A tyrosine lies on a helical face of the DUF86 domain-containing protein, among glycines, hydrophobic side chains and scattered charges. This face is the site considered here for a nanobody binder. Every structure and every change in binding described below is computed, not measured.

Target sequence: MTPAEAEAILALNDEIATALELRLDEAAFRSDWRVRFAAERVIERVFQATEAIDADRRESYFGVDGARYLRGLRNRLSHNYLATDYDIIWETISVDLPAVSDRLSDDATAAKTVLADAIAESAGNEDEWRGAHLRPTRNVDN

Starting nanobody: QVQLQESGGGLVQPGGSLRLSCAASGTTVSASLMGWYRQAPGKERELVASISRFGTTRYAESVEGRFTISRDNVKNTLYLQMNSLKPEDTAMYYCRDRLSNSWGQGTQVTVSS

The predicted pose of the binder on its target:
């Protein structure tokens, strides 16, 4: 696991944490457009976070079917494809993403250690590192 | 146009097994939340099992451990394997595609002692 992959795994974990909060109140999801908008945004951000994660890790988190769905979703998102049935969105945030969270949890813990070790190594070389540049963030094409 | 065609129902003794099939056209079963529902006479239609785009399955408590939902992406077909059937499982069974909000016509399952 590289530091860059560790960052992507933690970003994925953070987006799923939002799904875990939104799923606590199905009545709010069905009555409040703001909750539904947040759920749709979480799903899009989950997809974006997976693009920097190795294919084998994606399959271990999402399963064979989930990994295939994610590969196909790229083209649908670039054409503004969104699920029109709120029950599909609800199933994604209330069942699918919690199951991904369970399978992700060991790697999310490992990712925190990878980044902590990278930070400690950088701190130990701080004088040599003072002119160092932050790794540029890449614009992810939607 | 989405079309869903159920098959595999019939008369079976308690403890027996059946496999239901739902052949789909005009939709892709792996890209939707697919489900099996059942309706017994005088009762409301209830969810029996579902499978999501991510392959996550859910079951009604009354069938968990006895029924298995699955799909075949090549044949574009949804399945329900029903084992250890009980008289209480007697119902009309329907396939549903949530993406298109489509239903099949149903297949009758009768479990008689």
């Amino acid at each position: 696991m590289t530091p860059a992959e560790a960052e992507a795994i933690l970003a994925l974990n953070d987006e799923i944490a939002t799904a875990l909060e939104l799923r606590l109140d199905e009545a709010a999801f069905r009555s409040d457009w703001r909750v539904r908008f947040a759920a749709e945004r979480v799903i899009e951000r989950v997809f974006q976070a997976t693009e920097a994660i190795d294919a084998d890790r994606r399959e271990s988190y999402f399963g064979v079917d989930g990994a295939r769905y994610l590969r196909g979703l790229r083209n649908r998102l670039s054409h503004n494809y969104l699920a029109t049935d709120y029950d599909i969105i609800w199933e994604t945030i209330s069942v699918d993403l919690p199951a991904v969270s369970d399978r992700l949890s060991d790697d999310a813990t490992a990712a925190k250690t990878v980044l902590a070790d990278a930070i400690a190594e950088s701190a130990g070389n701080e004088d040599e590192w003072r002119g160092a540049h932050l790794r540029p963030t890449r614009n992810v094409d939607n | 146009q989405v079309q869903l065609q159920e098959s595999g129902g019939g008369l079976v003794q308690p403890g027996g097994s059946l496999r239901l099939s739902c052949a789909a056209s005009g939709t892709t079963v792996s890209a939707s939340l697919m489900g099996w529902y059942r309706q017994a006479p005088g009762k409301e239609r209830e969810l029996v099992a579902s499978i999501s785009r991510f392959g996550t399955t859910r079951y009604a408590e009354s069938v968990e451990g006895r029924f298995t939902i699955s799909r075949d992406n090549v044949k574009n077909t949804l399945y329900l394997q029903m084992n250890s059937l009980k008289p209480e499982d007697t119902a009309m069974y329907y396939c549903r595609d949530r993406l298109s909000n489509s239903w099949g016509q149903g297949t009758q399952v009768t479990v008689s002692s």

Residues are numbered sequentially along each chain, without an antibody numbering scheme. Each candidate is built on the best design so far and compared with it, and its substitutions are kept only if it does better.

## Candidate 1: S52H and G55N

The starting nanobody has no reliable placement on the target, so Ser52 and Gly55, in its CDR2 loop, have no assignable partners. Here S52H and G55N lower predicted binding. The placement remains uncertain, leaving no contacts to explain the loss.

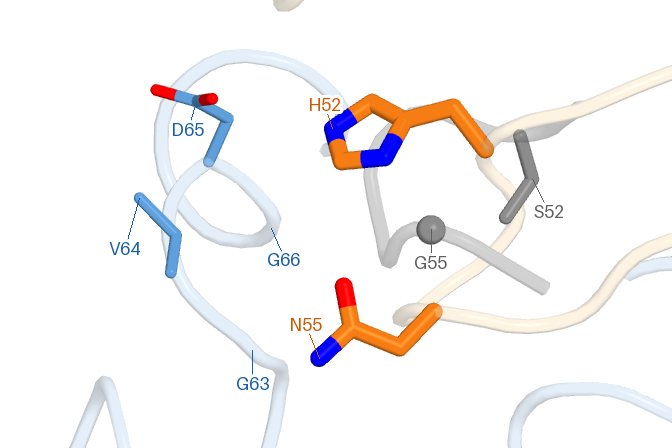
S52H and G55N near target Val64 and Asp65, with the old binder laid onto the new pose, old side chains gray, new ones orange and target residues blue. Throughout, dashed lines are the polar contacts of just the one model drawn; the discussion ignores those that don't recur across predictions.

## Candidate 2: L33T, T56I and R58K

These substitutions alter Leu33 in CDR1 and Thr56 and Arg58 in CDR2, none with defined contacts. The binder is predicted to hold the target less firmly. It still finds no dependable orientation, so the cause is unresolved.

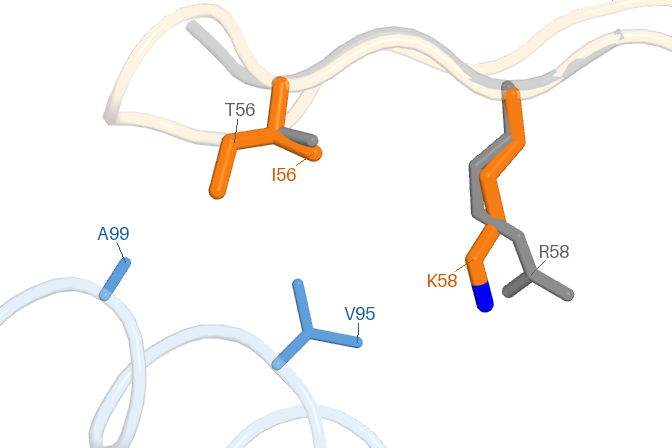
T56I and R58K near target Val95 and Ala99, with the old binder overlaid on the new pose.

## Candidate 3: S52T, R53K and F54Y

Binder Ser52, Arg53 and Phe54, also without known partners, each give way to a close chemical relative. Predicted affinity worsens. The loop keeps its charge and aromatic character, and no trustworthy interface emerges.

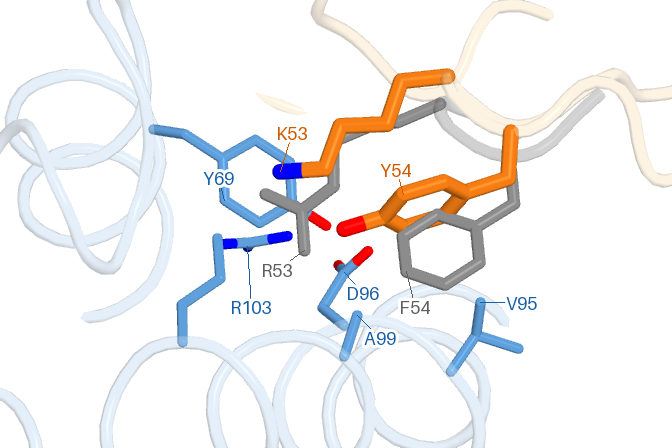
F54Y and R53K near target Tyr69, Asp96 and Arg103, with the old binder overlaid on the new pose.

## Candidate 4: R53F

Binder Arg53, with no established contacts, trades its charge for an aromatic ring. The computed result is a large improvement in binding, and R53F is carried forward. The nanobody now takes a defined position, with Phe53 against target Phe62, Asp65, Gly66 and Tyr69 and its backbone hydrogen-bonded to target Asp96. A ring probably suits the space that a glycine leaves between aromatic neighbours better than a flexible, charged chain does.

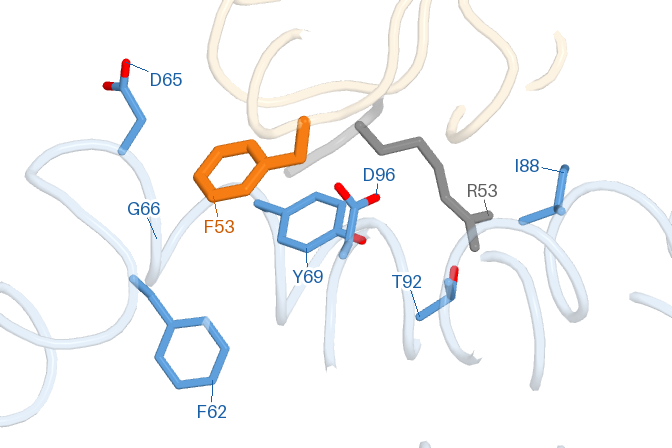
R53F among target Phe62, Asp65, Gly66, Tyr69 and Asp96.

## Candidate 5: F53H and R58K

F53H replaces that newly seated ring, while R58K alters a binder arginine that only grazes target Glu91, Ser94 and Val95. The pair is predicted to destabilize binding. His53 hydrogen-bonds to the backbone of target Phe62 and stays against Asp65 and Tyr69, and Lys58 forms a salt bridge with target Glu91. These gains may not repay the lost packing at target Gly66 and between binder Phe54 and target Ala99.

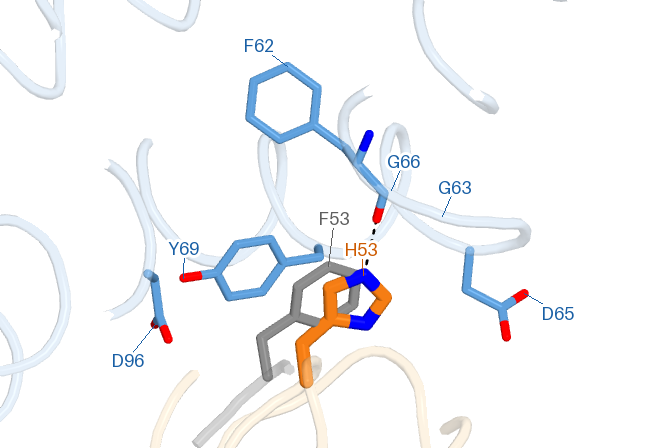
F53H beside target Phe62, Asp65, Gly66 and Tyr69.

## Candidate 6: R98A and N101D

In CDR3, Arg98 lies against target Ile88, pairs with Glu91 and bonds through its backbone to Arg76, which binder Asn101 also touches. With R98A and N101D, modelled binding gets worse. Ala98 retains only the backbone bond. Asp101 gains a salt bridge to target Arg76 but sits near target Asp85, where repulsion may offset the gain. Contacts also shift in the other loops, obscuring the cause.

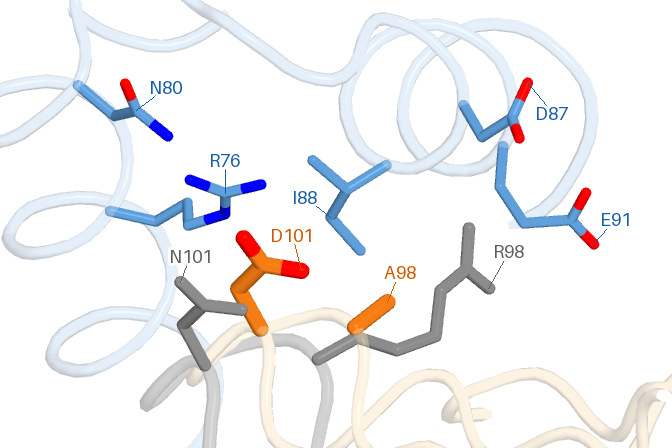
R98A and N101D with target Arg76, Ile88 and Glu91.

## Candidate 7: F53H and R98A

This pairing changes binder Phe53, seated by target Phe62 and Tyr69, and binder Arg98, the partner of target Glu91. Here the substitutions raise predicted binding, and both are kept. His53 again bonds to the target Phe62 backbone, while Ala98 preserves the contacts with target Arg76 and Ile88. Binder Arg58 takes over the salt bridge to Glu91, which binder Leu33 now touches too. Each substitution lost earlier in different company, so this handover may matter, though neither can be credited alone.

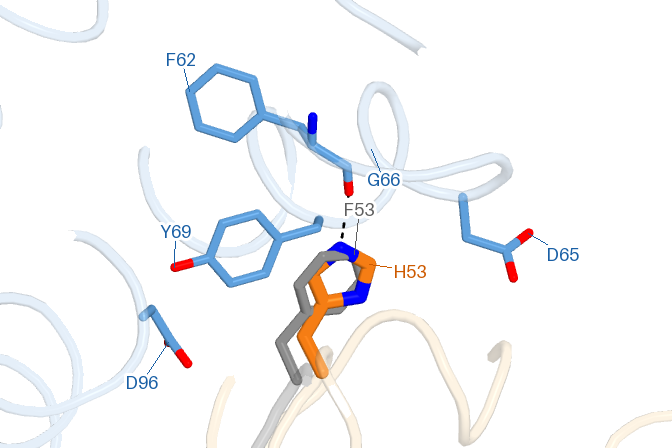
F53H with target Phe62, Asp65 and Tyr69.

## Candidate 8: R96N

Arg96 in CDR3 forms a salt bridge with target Asp85 while lying near the like charge of target Arg76. With R96N, the binder is expected to hold the target far less firmly. Asn96 makes no lasting contact, binder Ala31 slips from target Tyr69 to Asp65, and binder His53 leaves Asp65. In this setting, the bridge appears to be worth more than relief from repulsion.

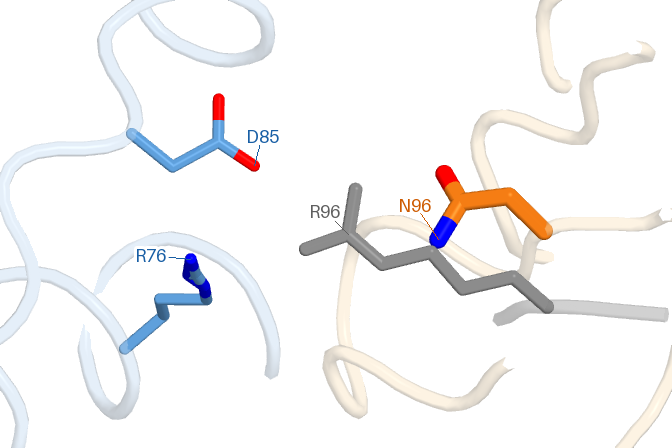
R96N near target Arg76 and Asp85.

## Candidate 9: R58A and A98S

Binder Arg58 pairs with target Glu91 and hydrogen-bonds to Ser94, while binder Ala98 meets target Arg76 and Ile88. After R58A and A98S, predicted affinity worsens sharply. Ser98 keeps the contacts of the alanine, whereas Ala58 no longer engages the target. Losing the arginine is the likelier cause, although it is not tested alone.

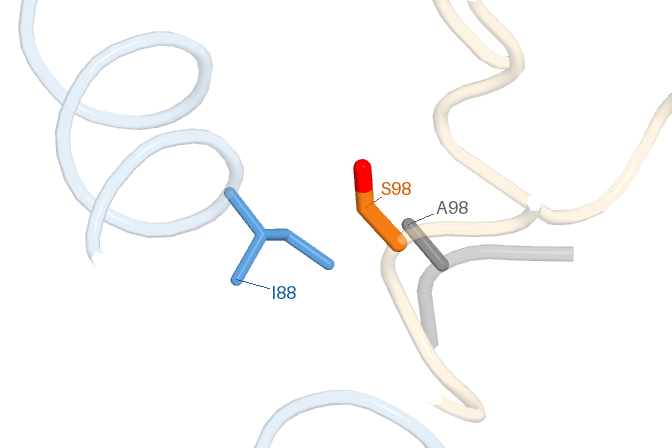
A98S beside target Ile88.

## Candidate 10: H53L and N101D

Binder His53 bonds to the target Phe62 backbone, and binder Asn101 rests on target Arg76. Were the binder to take on H53L and N101D, the expected result would be a loss of binding. Leu53 fits against target Gly66 and Tyr69, but its side chain cannot hydrogen-bond. Asp101 again approaches target Asp85, now without a compensating bridge. Either could account for the decline.

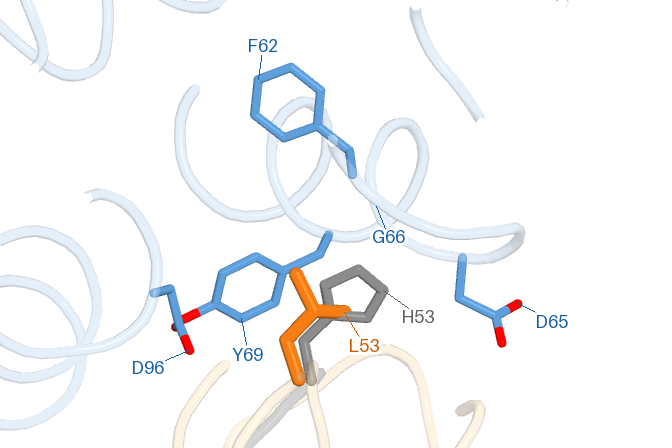
H53L among target Phe62, Gly66 and Tyr69.

## Candidate 11: S30T, T56V and R58K

Binder Ser30 hydrogen-bonds to target Asp65, Thr56 touches target Val95, and Arg58 engages target Glu91 and Ser94. The computed verdict on replacing all three is destabilizing. Thr30 and Val56 preserve their contacts, but Lys58 keeps only the salt bridge. Lysine may be a poor substitute for the broad guanidinium group of arginine here.

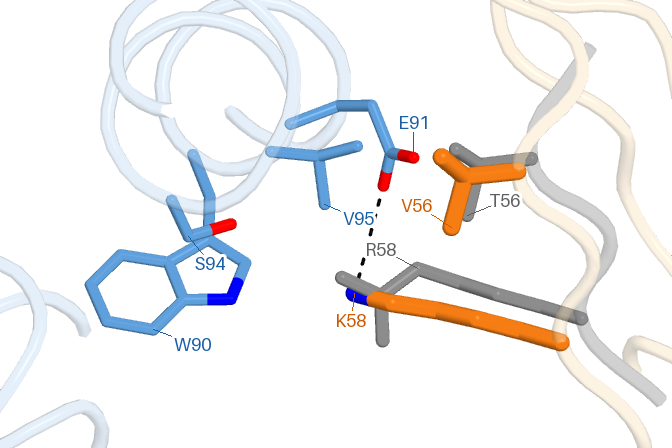
R58K and T56V with target Glu91, Ser94 and Val95.

## Candidate 12: L99N

Leu99 in CDR3 covers target Gly72 and Leu73. When it becomes asparagine, predicted binding gets much worse. The nanobody can no longer be placed reliably, suggesting that this nonpolar patch is an anchor that a polar amide of similar size cannot hold.

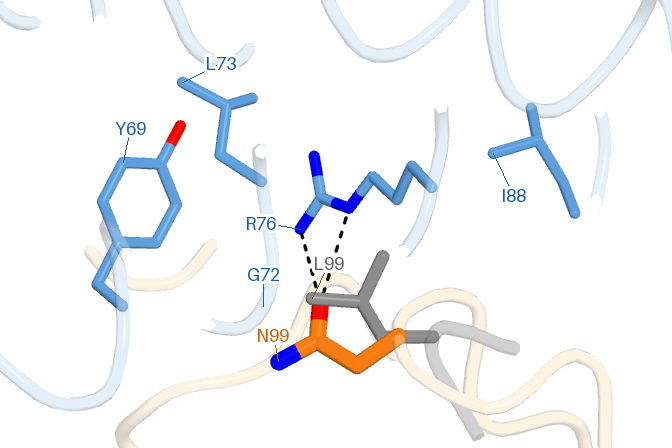
L99N near target Tyr69, Gly72 and Leu73.

## Candidate 13: S30T, T56V and R96N

Binder Ser30, Thr56 and Arg96 contact target Asp65, Val95 and Asp85, respectively. Here the three substitutions raise predicted binding, and all pass into the best design so far. Thr30 keeps the hydrogen bond, and Val56 offers target Val95 a wholly nonpolar neighbour. Asn96 has no stable partner, and binder Arg58 loses its bond to target Ser94. Better hydrophobic matching may help, but the contacts do not explain why R96N, so costly alone, is tolerated here.

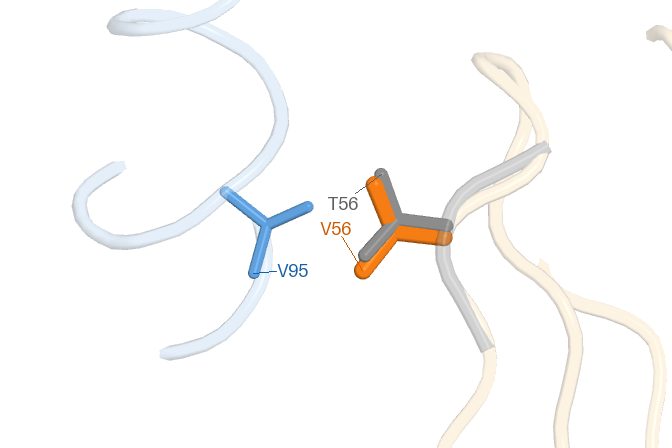
T56V beside target Val95.

## Candidate 14: A31W

Ala31 in CDR1 sits against target Arg68 and Tyr69. With A31W, the modelled binder holds the target far less firmly. Its orientation becomes uncertain, probably because an indole cannot fit where a methyl group lay.

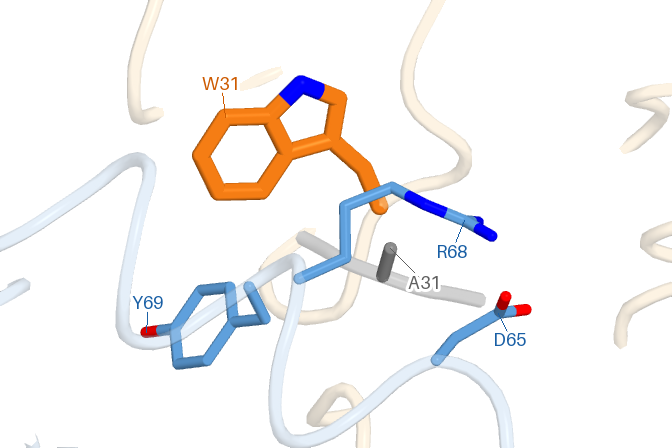
A31W with target Asp65, Arg68 and Tyr69.

## Candidate 15: H53R and N96R

Arginine returns in place of binder His53, which meets target Phe62, Asp65 and Tyr69, and of the unengaged binder Asn96. Predicted affinity worsens greatly. Arg53 keeps the Phe62 bond and pairs with target Asp96, while binder Arg96 regains target Asp85. However, binder Phe54 loses target Val100, and binder Arg58 leaves target Glu91 for Glu26, near the like charge of target Arg30. The new salt bridges seem to come at the expense of the surrounding fit.

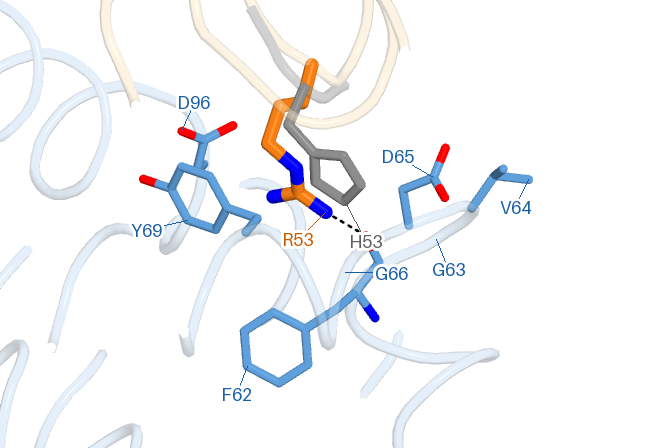
H53R among target Phe62, Tyr69 and Asp96.

## Candidate 16: T30S, F54Y and L99I

Binder Thr30 bonds to target Asp65, and binder Leu99 covers target Tyr69, Gly72 and Leu73. Binder Phe54 nestles among target Phe62, Asp96, Ala99, Val100 and Arg103. The predicted result of T30S, F54Y and L99I is a large loss of binding, with no reliable interface left. Since Ser30 was tolerated earlier, the added hydroxyl at 54 or the altered branching at 99 is more suspect.

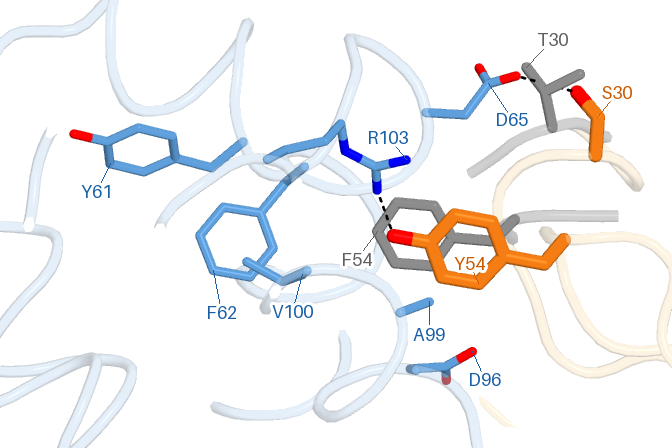
F54Y and T30S with target Phe62, Asp65, Val100 and Arg103.

## Candidate 17: L33I, H53R and N101D

Binder Leu33 touches target Glu91, His53 bonds to target Phe62, and Asn101 rests on target Arg76. Their replacement is computed to be strongly destabilizing. No dependable contacts remain to explain this, although H53R and N101D have each appeared in other losing combinations.

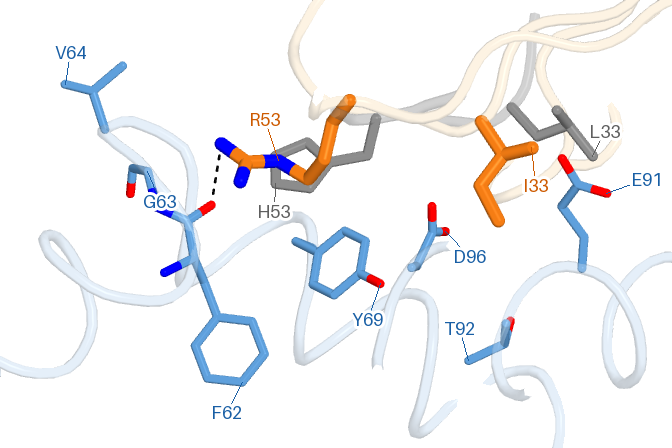
H53R and L33I near target Phe62, Tyr69 and Glu91.

## Candidate 18: T28P, L33F and F54Y

Binder Thr28 only brushes target Asp65 and Arg68, Leu33 meets target Glu91, and Phe54 lies by target Phe62 and Val100. With these substitutions, predicted binding gets much worse, and the placement becomes uncertain. Proline may distort CDR1, or the larger side chains may crowd the interface, but the effects cannot be separated.

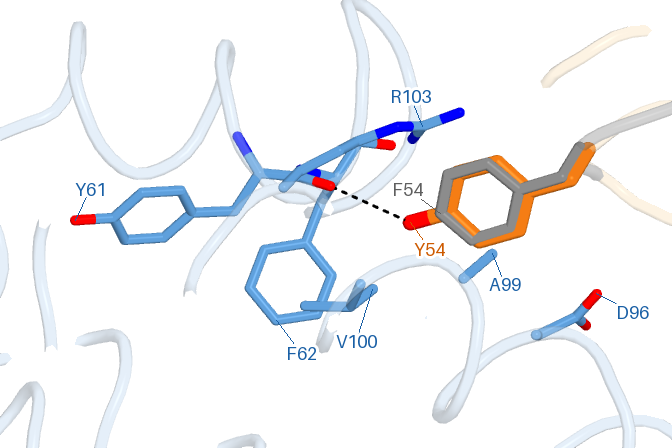
F54Y among target Phe62, Ala99, Val100 and Arg103.

## The resulting design

Candidate 13 is the best overall, carrying S30T, R53H, T56V, R96N and R98A relative to the start. It is predicted to bind far better than the starting nanobody, through a confidently modelled interface.

Final sequence: QVQLQESGGGLVQPGGSLRLSCAASGTTVTASLMGWYRQAPGKERELVASISHFGVTRYAESVEGRFTISRDNVKNTLYLQMNSLKPEDTAMYYCNDALSNSWGQGTQVTVSS

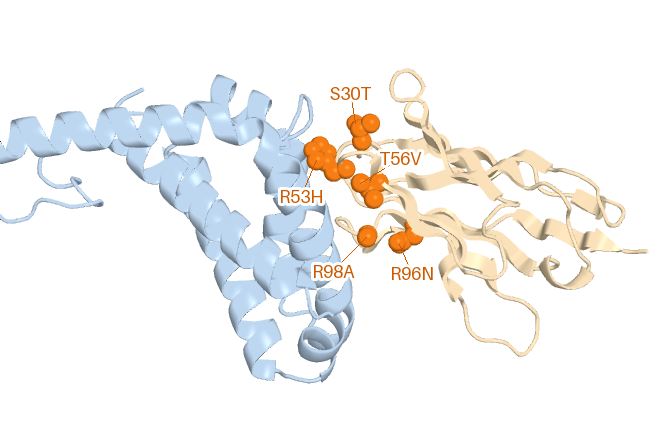
The final complex, with the target pale blue, the binder pale orange and the side chains that differ from the start as orange spheres.

The predictions favor a ring at binder position 53, against target Phe62 and Tyr69. Phenylalanine establishes the interface, and histidine serves in combination with Ala98 and Arg58. They also favor phenylalanine at binder position 54, by target Phe62 and Val100, and leucine at binder position 99, over target Gly72 and Leu73. Around this core, the preferred binder has a hydroxyl at 30 for target Asp65, a small residue at 31, valine at 56 for target Val95, and Leu33 and Arg58 for target Glu91. Its Ala98 backbone and neutral Asn101 meet target Arg76.

The clearest predicted liabilities in the binder are bulk at 31, a polar side chain at 99 and arginine at 53. Tyrosine at 54, aspartate at 101 and replacements of Arg58 also look unfavorable, though they are seen only in combinations. Removing binder Arg96 is costly alone and tolerated alongside Thr30 and Val56. Overall, the predictions favor preserving close packing along the target helices over adding salt bridges.